Q: What surface of the target does the binder cover?

A: It covers one face of a helix and the neighboring strands of UPF0102 protein DRH79_02240, from a Cloacimonadota bacterium. The binder is a nanobody of 118 residues. All structures and binding effects here are predictions, not measurements, and may be mistaken.

Q: The target sequence, possibly one domain of the protein, is: MNLEHNKRLGQSGEDSAVDFLLSNGYKIITRNYHSAYGEIDIIALKDDTIVFIEVKTRSSNTEAALNSVSVSKQTKLTKTASIFLSQHTSYEQLATRFDVISIIHKSNRQQLNHLKDAF

The starting nanobody, numbered sequentially rather than by an antibody scheme, is: QVQLQESGGGLVQAGGSLRLSCAASGYTVSSYVNGWYRQAPGKEREFVAAILSGDVTAYADSVKGRFTISRDNAKNTVYLQMNSLKPEDTAVYYCAAKPSGYPGYKYWGQGTQVTVSS

Folding the sequences together gives this model.
């Protein structure tokens, strides 16, 4: 699988994640937020909680692989989230949460799973 | 103008099955995000299932494994197959539609009652 195919799958999966979040009462603050340490796929707001979301668009054969985010990736996400909050002081008093949305292949179709508070 | 018409609701025994239909006009179901919501008396409307962009399905945790959302593009109709029904599934079921990326559902049906008796 080439790099362009993987990038295209990631972007399609991110669109599906946004649609799901909007359908569930989330407000999308921004997508693809970059820092010197990394990138956060989606930053959203619900019920006075800022939610930082990693979207995984490649299926695995196990649920453990669906939910795993490496310690290195967790560190990058946490540092990037801290930069976001420092630049948006209006959110400073809100609770924060890190979620994973994974899209997996089931029965000749894709199904979205949302793991709240994944780390 | 967009119209959504639900049908297929009714009274069913616990453990039974129903299939809801949402016939759409004024838009092409394959081009929109299509969803099902339900509202029980005295409760807020809650998400049940959706077909999202890229034909990705999503379900509320309470219905996973029991409900299946699908569509028939030739009939411009969205379905909700509900199996292993429980009394807590009793609600008015609404279909809804929106363009991808739109912040809320733009179009709603009038609702169809589903009642699950023990």
């Amino acid at each position: 699988m080439n790099l362009e195919h993987n990038k295209r799958l990631g972007q399609s999966g991110e669109d599906s994640a946004v649609d799901f979040l909007l359908s569930n009462g989330y407000k999308i603050i921004t997508r693809n937020y970059h820092s010197a340490y990394g990138e956060i796929d989606i930053i959203a707001l619900k019920d006075d909680t800022i939610v930082f979301i990693e979207v995984k668009t490649r299926s695995s054969n196990t649920e453990a692989a669906l939910n795993s985010v490496s310690v290195s990736k967790q560190t990058k996400l946490t540092k990037t989230a801290s930069i976001f909050l420092s630049q948006h002081t209006s959110y400073e008093q809100l609770a924060t949460r890190f979620d994973v949305i994974s899209i997996i292949h089931k029965s000749n179709r894709q199904q979205l799973n949302h793991l709240k508070d994944a780390f | 103008q967009v119209q959504l018409q639900e049908s297929g609701g009714g009274l069913v025994q616990a453990g039974g099955s129903l299939r809801l239909s949402c016939a759409a006009s004024g838009y092409t179901v394959s081009s929109y995000v299509n969803g099902w919501y339900r509202q029980a008396p005295g409760k807020e409307r809650e998400f049940v299932a959706a077909i999202l962009s890229g034909d990705v399905t999503a379900y509320a945790d309470s219905v996973k494994g029991r409900f299946t959302i699908s569509r028939d593009n030739a009939k411009n109709t969205v379905y909700l197959q509900m199996n292993s029904l429980k009394p807590e599934d009793t609600a008015v079921y609404y279909c809804a539609a929106k363009p991808s990326g739109y912040p809320g559902y733009k179009y709603w049906g009038q609702g169809t009652q589903v009642t699950v008796s023990s």

How do they meet?

A: The binder's CDR1, CDR2 and CDR3 loops converge on Asp19 of the target's helix, while framework residues touch target Phe20, Ser23 and Asn24. CDR2 also runs along the target strand from Arg109 to Asn113. Each mutant is compared with the parent, the best design so far.

Q: What happens with glycine in place of both Lys98 and Pro103, in CDR3?

A: Predicted affinity increases, and this mutant becomes the parent. Lys98 forms a salt bridge with target Asp19, whereas Gly98 has no lasting contact; position 103 only grazes target Leu22 either way. The contacts don't explain the gain. A more flexible loop may settle better, but neither change can be credited alone.

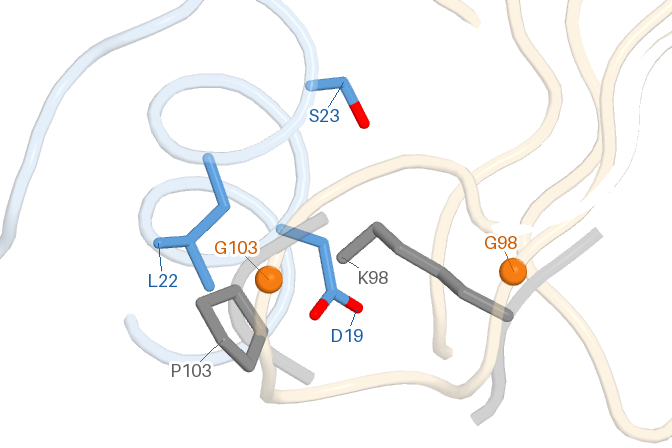
Glycine in place of Lys98 and Pro103 near target Asp19, Leu22 and Ser23, with old side chains gray, new ones orange and target residues blue. Throughout, dashed lines are the polar contacts of just the one model drawn; the text counts only contacts that most of the models share.

Q: And tryptophan in place of Gly101, in the same loop?

A: The predicted effect is strongly negative. Gly101 hydrogen-bonds to target Asp19 through its backbone, and the mutant has no reliable binding pose. A large indole ring may not fit where the loop comes so close to the helix.

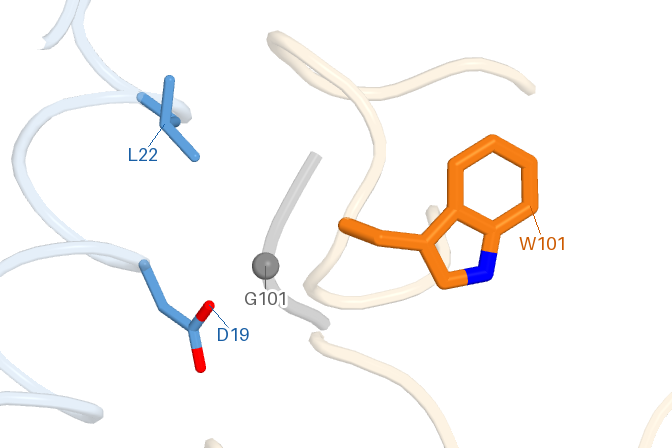
Tryptophan in place of Gly101, overlaid on the parent's pose near target Asp19 and Leu22.

Q: What about tryptophan in place of Gly103?

A: Predicted affinity is far lower, with no trustworthy placement on the target. Gly103 only brushes target Leu22, so lost contacts offer little explanation. Tryptophan may disturb the loop's shape in this particular sequence.

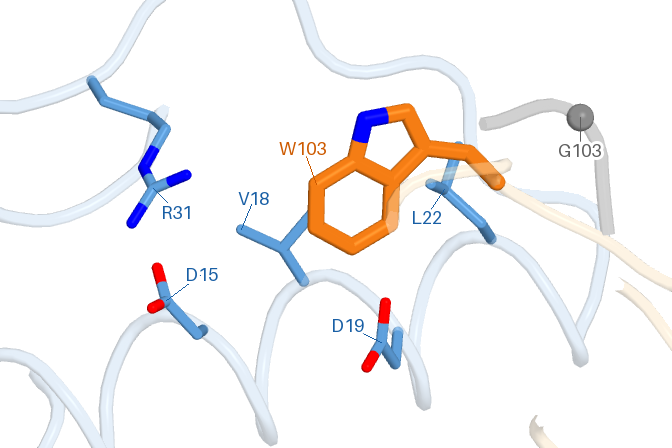
Tryptophan in place of Gly103, overlaid on the parent's pose near target Asp19, Leu22 and Arg31.

Q: In CDR2, how do proline in place of Leu52 and glycine in place of Ser53 fare?

A: The pair is computed to be highly unfavorable. Leu52 rests against target Ser16, Asp19, Phe20 and Leu112, and Ser53 hydrogen-bonds to target Ser16 and Asp19. The mutant's pose is uncertain. Proline restricts the backbone and glycine removes a hydroxyl, so either could undo this grip on the helix.

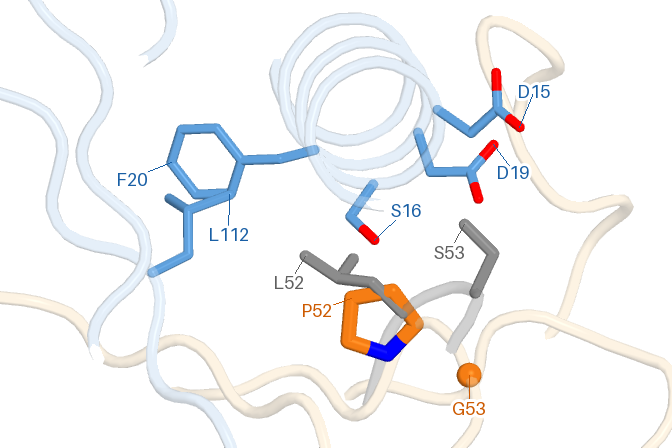
Proline in place of Leu52 and glycine in place of Ser53, overlaid on the parent's pose near target Ser16, Asp19 and Phe20.

Q: What of tyrosine in place of Val56 in CDR2, with histidine in place of Tyr105 in CDR3?

A: Predicted affinity decreases sharply, and no dependable pose emerges. Val56 nestles between helix and strands, against target Ser16, Ile103, Gln110, Gln111 and Leu112, where tyrosine may be too large. Tyr105 touches and hydrogen-bonds to target Ser23, which the shorter histidine might not reach. Either change could be responsible.

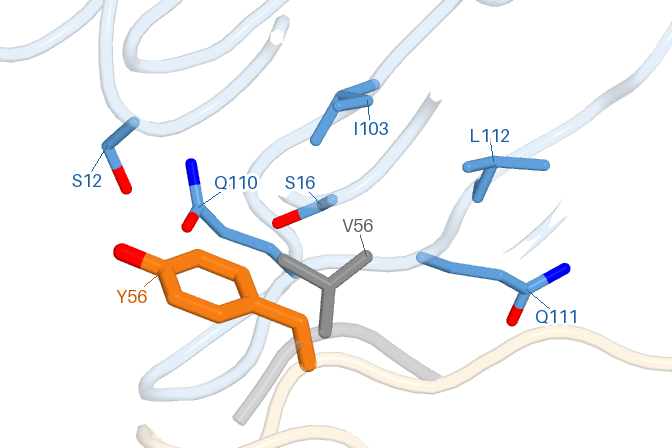
Tyrosine in place of Val56, overlaid on the parent's pose near target Ser16, Ile103 and Leu112.

Q: And phenylalanine in place of Ala58, in CDR2?

A: This change is computed to be very unfavorable. Alanine's methyl group lies against target Phe20 and Leu112, and with phenylalanine the binder cannot be placed reliably. A ring suits such nonpolar neighbors chemically, but there is probably no room for it.

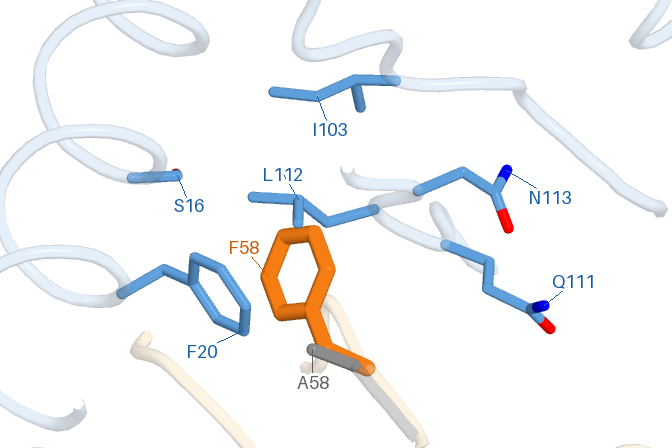
Phenylalanine in place of Ala58, overlaid on the parent's pose near target Phe20 and Leu112.

Q: What does serine in place of Tyr102, in CDR3, do?

A: The predicted effect is positive, so Ser102 joins the parent. Both residues merely skim target Leu22, but framework Phe47 gains a contact with target Ser23. Shedding a little-used ring may let the binder sit more snugly on the helix.

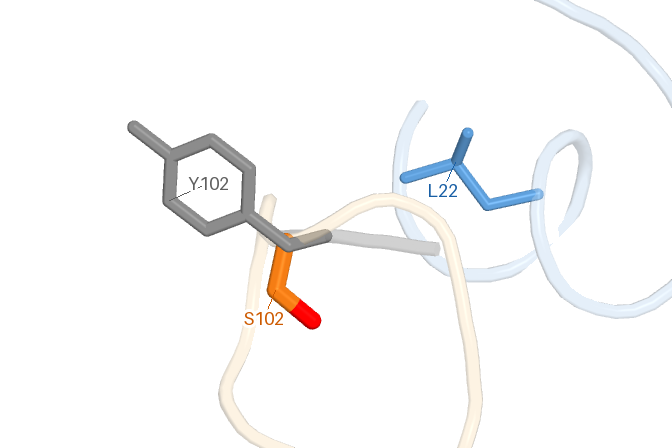
Serine in place of Tyr102, near target Leu22.

Q: How about phenylalanine in place of Leu52, with tyrosine in place of Val56?

A: Predicted affinity is much lower. The parent's Leu52 covers target Ser16, Asp19 and Phe20, and its Val56 fits between helix and strands; the mutant finds no convincing pose. Two rings may overcrowd CDR2, though their separate effects are unknown.

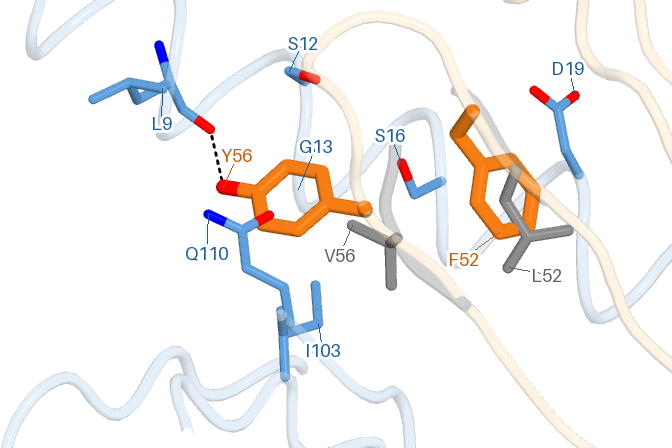
Phenylalanine in place of Leu52 and tyrosine in place of Val56, near target Ser16, Asp19 and Ile103.

Q: And phenylalanine in place of Val56, on its own?

A: Predicted affinity decreases steeply, again without a reliable pose. This single change suggests that the hollow valine fills, beside target Ile103 and Leu112, is too small for a ring. That would also fit both mutants carrying Tyr56.

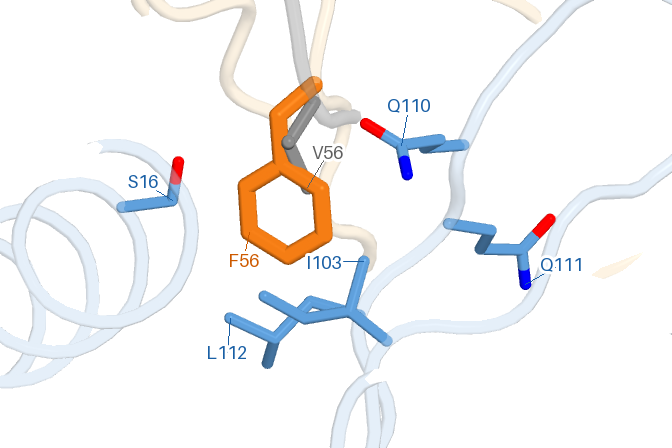
Phenylalanine in place of Val56, overlaid on the parent's pose near target Ser16, Ile103 and Leu112.

Q: What about tryptophan in place of both Ala58 and Tyr59, in CDR2?

A: Together they have a large negative predicted effect. Ala58 touches target Phe20 and Leu112, and Tyr59 leans on target Gln111, but the mutant's placement is doubtful. Crowding at 58 would match the phenylalanine result, although Trp59 may contribute.

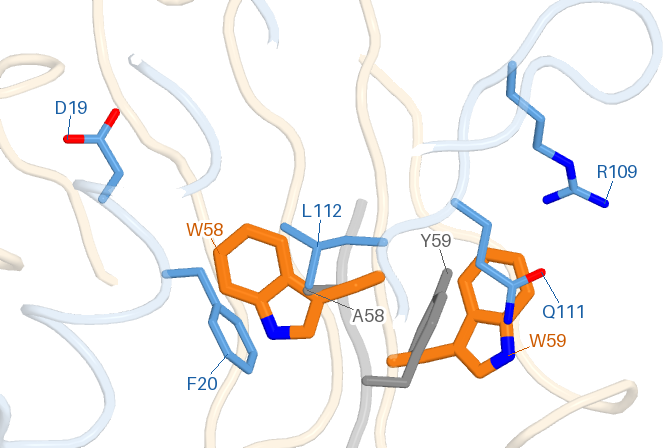
Tryptophan in place of Ala58 and Tyr59, near target Phe20, Gln111 and Leu112.

Q: How does arginine in place of Val33, in CDR1, fare with tyrosine in place of Gly103?

A: Predicted affinity is essentially unchanged, and the parent stays. Val33 simply touches target Asp19, while Arg33 forms a salt bridge with it, bonds to its backbone and contacts target Ser23. Tyr103 reaches target Gly25, Tyr26 and Lys27, bonding to the Gly25 backbone, so a ring can fit here in this combination. Binder Tyr37 and Gly104 also gain hydrogen bonds. However, binder Phe47, Leu52 and Ser53 each lose a helix contact, which may cancel the gains.

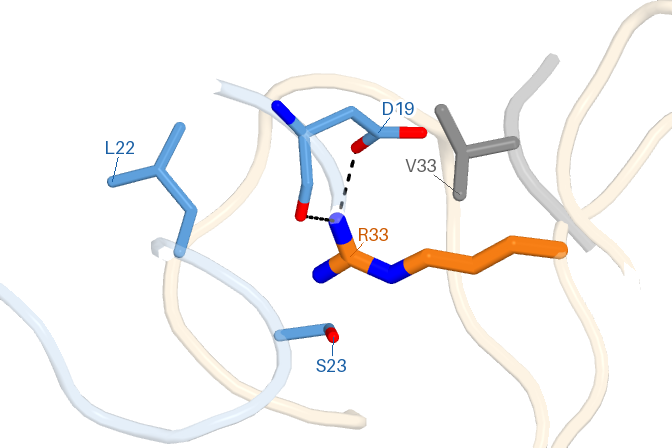
Arginine in place of Val33, near target Asp19, Leu22 and Ser23.

Q: What happens with leucine in place of Thr57, in CDR2?

A: Predicted affinity is higher, and Leu57 is carried forward. The backbone hydrogen bonds to target Gln110 and Leu112 persist. Threonine's additional bond to the Gln110 backbone goes, as does binder Ala58's contact with target Leu112, but leucine now lies against target Arg109. Nonpolar packing along arginine's long side chain plausibly outweighs those losses.

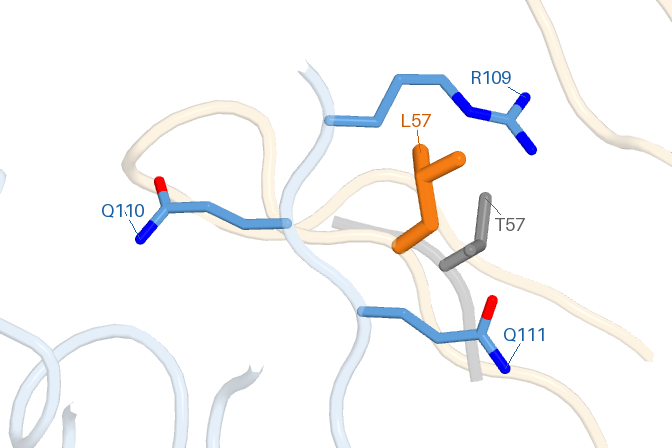
Leucine in place of Thr57, near target Arg109, Gln110 and Gln111.

Q: And tyrosine in place of Leu52?

A: It is computed to be strongly unfavorable. Tyrosine touches the same target residues as leucine, Ser16, Asp19 and Phe20, yet framework Phe47 loses its hold on target Phe20, Ser23 and Asn24. The larger side chain may prop the framework away from the helix.

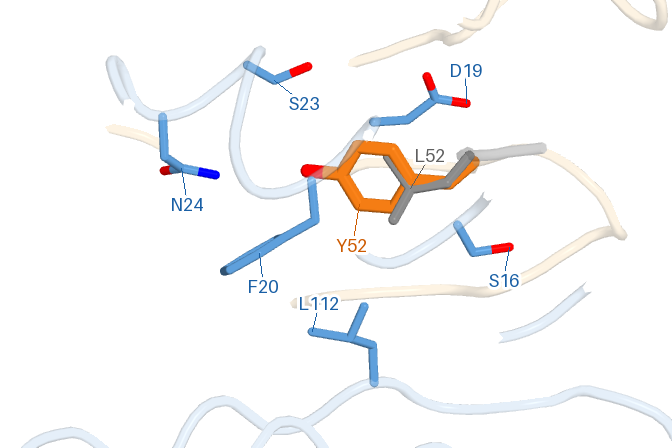
Tyrosine in place of Leu52, near target Ser16, Asp19, Phe20 and Asn24.

Q: What of phenylalanine in place of Leu52, with tryptophan in place of Tyr105?

A: Predicted affinity decreases. Trp105 preserves tyrosine's packing and hydrogen bond with target Ser23, while Phe52 keeps target Asp19 and Phe20 but loses Ser16. Binder Ser53 drops its bonds to target Ser16, and Val33 leaves target Asp19, although Ala58 regains target Leu112. The losses cluster around position 52, which suggests, without proving, that its ring is the cause.

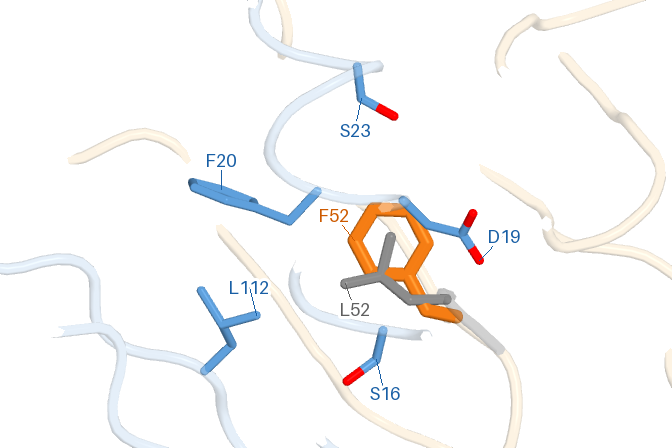
Phenylalanine in place of Leu52, near target Ser16, Asp19 and Phe20.

Q: How about methionine in place of Ser100, in CDR3?

A: The predicted effect is negative. Serine hydrogen-bonds to target Asp19, which methionine hardly reaches. Its nonpolar side chain offers the carboxylate no hydrogen-bond donor, probably explaining the decline.

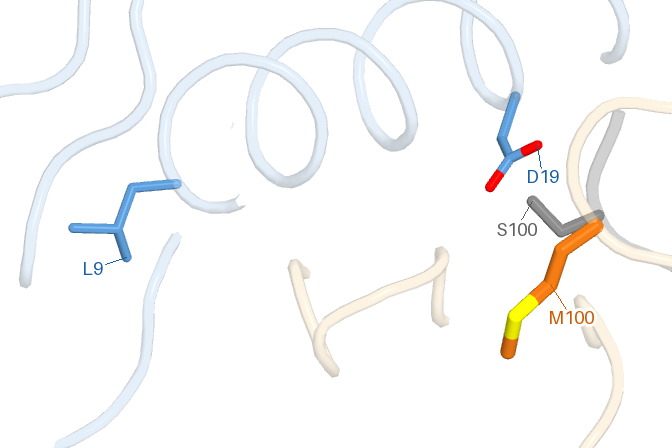
Methionine in place of Ser100, near target Leu9 and Asp19.

Q: And threonine in place of Ser31, in CDR1?

A: The change is computed to be about neutral and is not kept. Neither residue has a persistent target contact. Binder Leu57 loses its contact with target Arg109, so that contact may not be the whole reason for leucine's benefit.

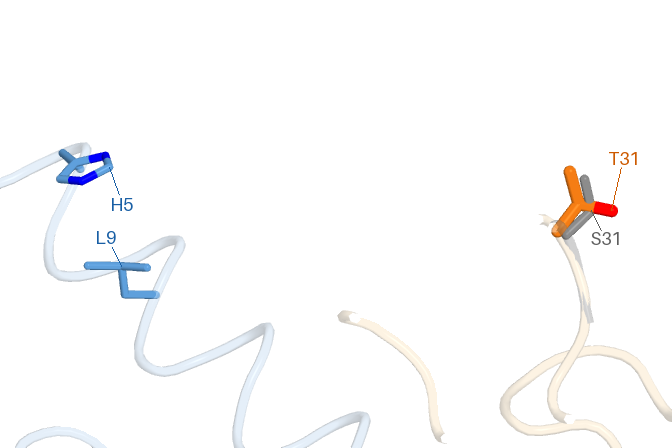
Threonine in place of Ser31, near target His5 and Leu9.

Q: What does glutamine in place of Tyr59 do?

A: Predicted affinity is far lower, and the pose becomes unreliable. Tyr59 rests on target Gln111, a modest contact for so large an effect. Its flat ring may also brace CDR2 in a way that flexible glutamine cannot.

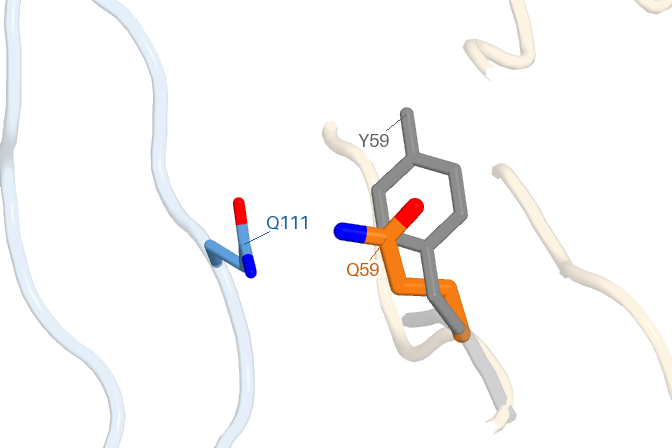
Glutamine in place of Tyr59, overlaid on the parent's pose near target Gln111.

Q: And asparagine in place of Tyr32, in CDR1?

A: Predicted affinity stays about level, so the parent is retained. Neither side chain holds a contact with the target, which probably explains the tolerance.

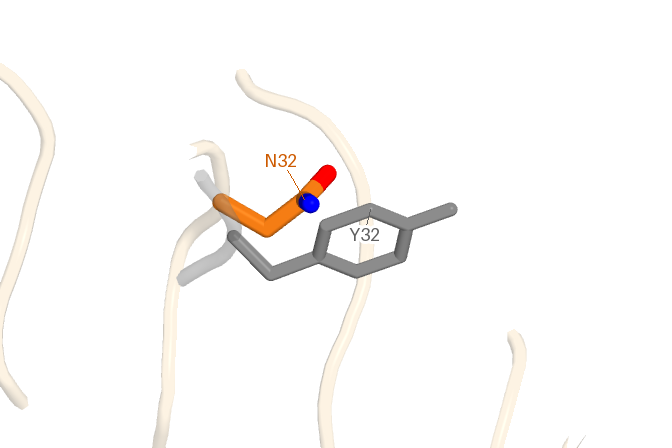
Asparagine in place of Tyr32, with no target residue close enough to be drawn.

Q: What about asparagine in place of both Ser53 and Gly101?

A: The pair is computed to be unfavorable. Asn101 keeps glycine's backbone bond to target Asp19. Asn53 retains only its backbone bond to target Ser16, losing serine's other bond there and those to target Asp19. Position 53 is the likelier cause, though the changes are not separated.

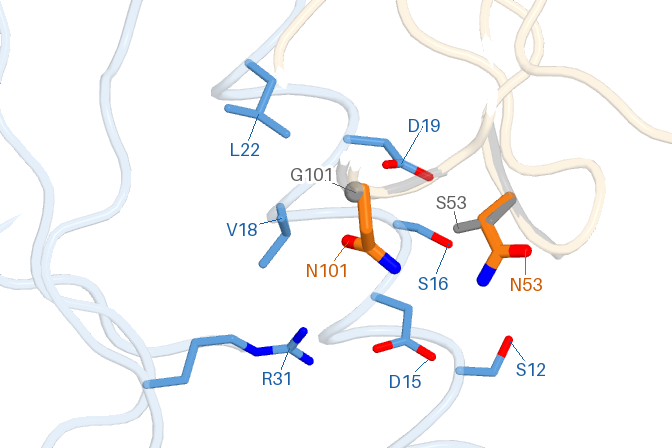
Asparagine in place of Ser53 and Gly101, near target Ser16, Asp19 and Leu22.

Q: Which design is best overall?

A: It has glycine in place of Lys98 and Pro103, serine in place of Tyr102 and leucine in place of Thr57. Its predicted affinity is far higher than the starting nanobody's, and its interface is modelled with confidence.

Its sequence is: QVQLQESGGGLVQAGGSLRLSCAASGYTVSSYVNGWYRQAPGKEREFVAAILSGDVLAYADSVKGRFTISRDNAKNTVYLQMNSLKPEDTAVYYCAAGPSGSGGYKYWGQGTQVTVSS

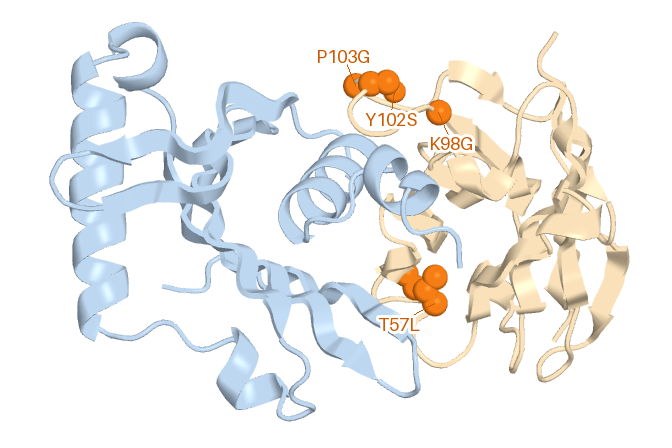
The final complex, with the target pale blue, the binder pale orange and side chains that differ from the start as orange spheres.

Q: What does this target want from a binder?

A: On the helix, the predictions favor small hydrogen-bonding residues: binder Ser53 and Ser100, with the Gly101 backbone, surround target Asp19, where a salt bridge appears dispensable. Binder Leu52 and Phe47 cover target Phe20, while Tyr37 and Tyr105 bond to target Ser23.

Along the strand, they favor compact nonpolar side chains at binder positions 56 and 58, leucine at 57 with its backbone pairing intact, and tyrosine at 59. In CDR3, they favor serine at 102 and the glycine pair at 98 and 103.

They disfavor rings at binder positions 52, 56 and 58, tryptophan at 101 or 103, glutamine at 59, and the loss of the hydroxyls facing target Asp19.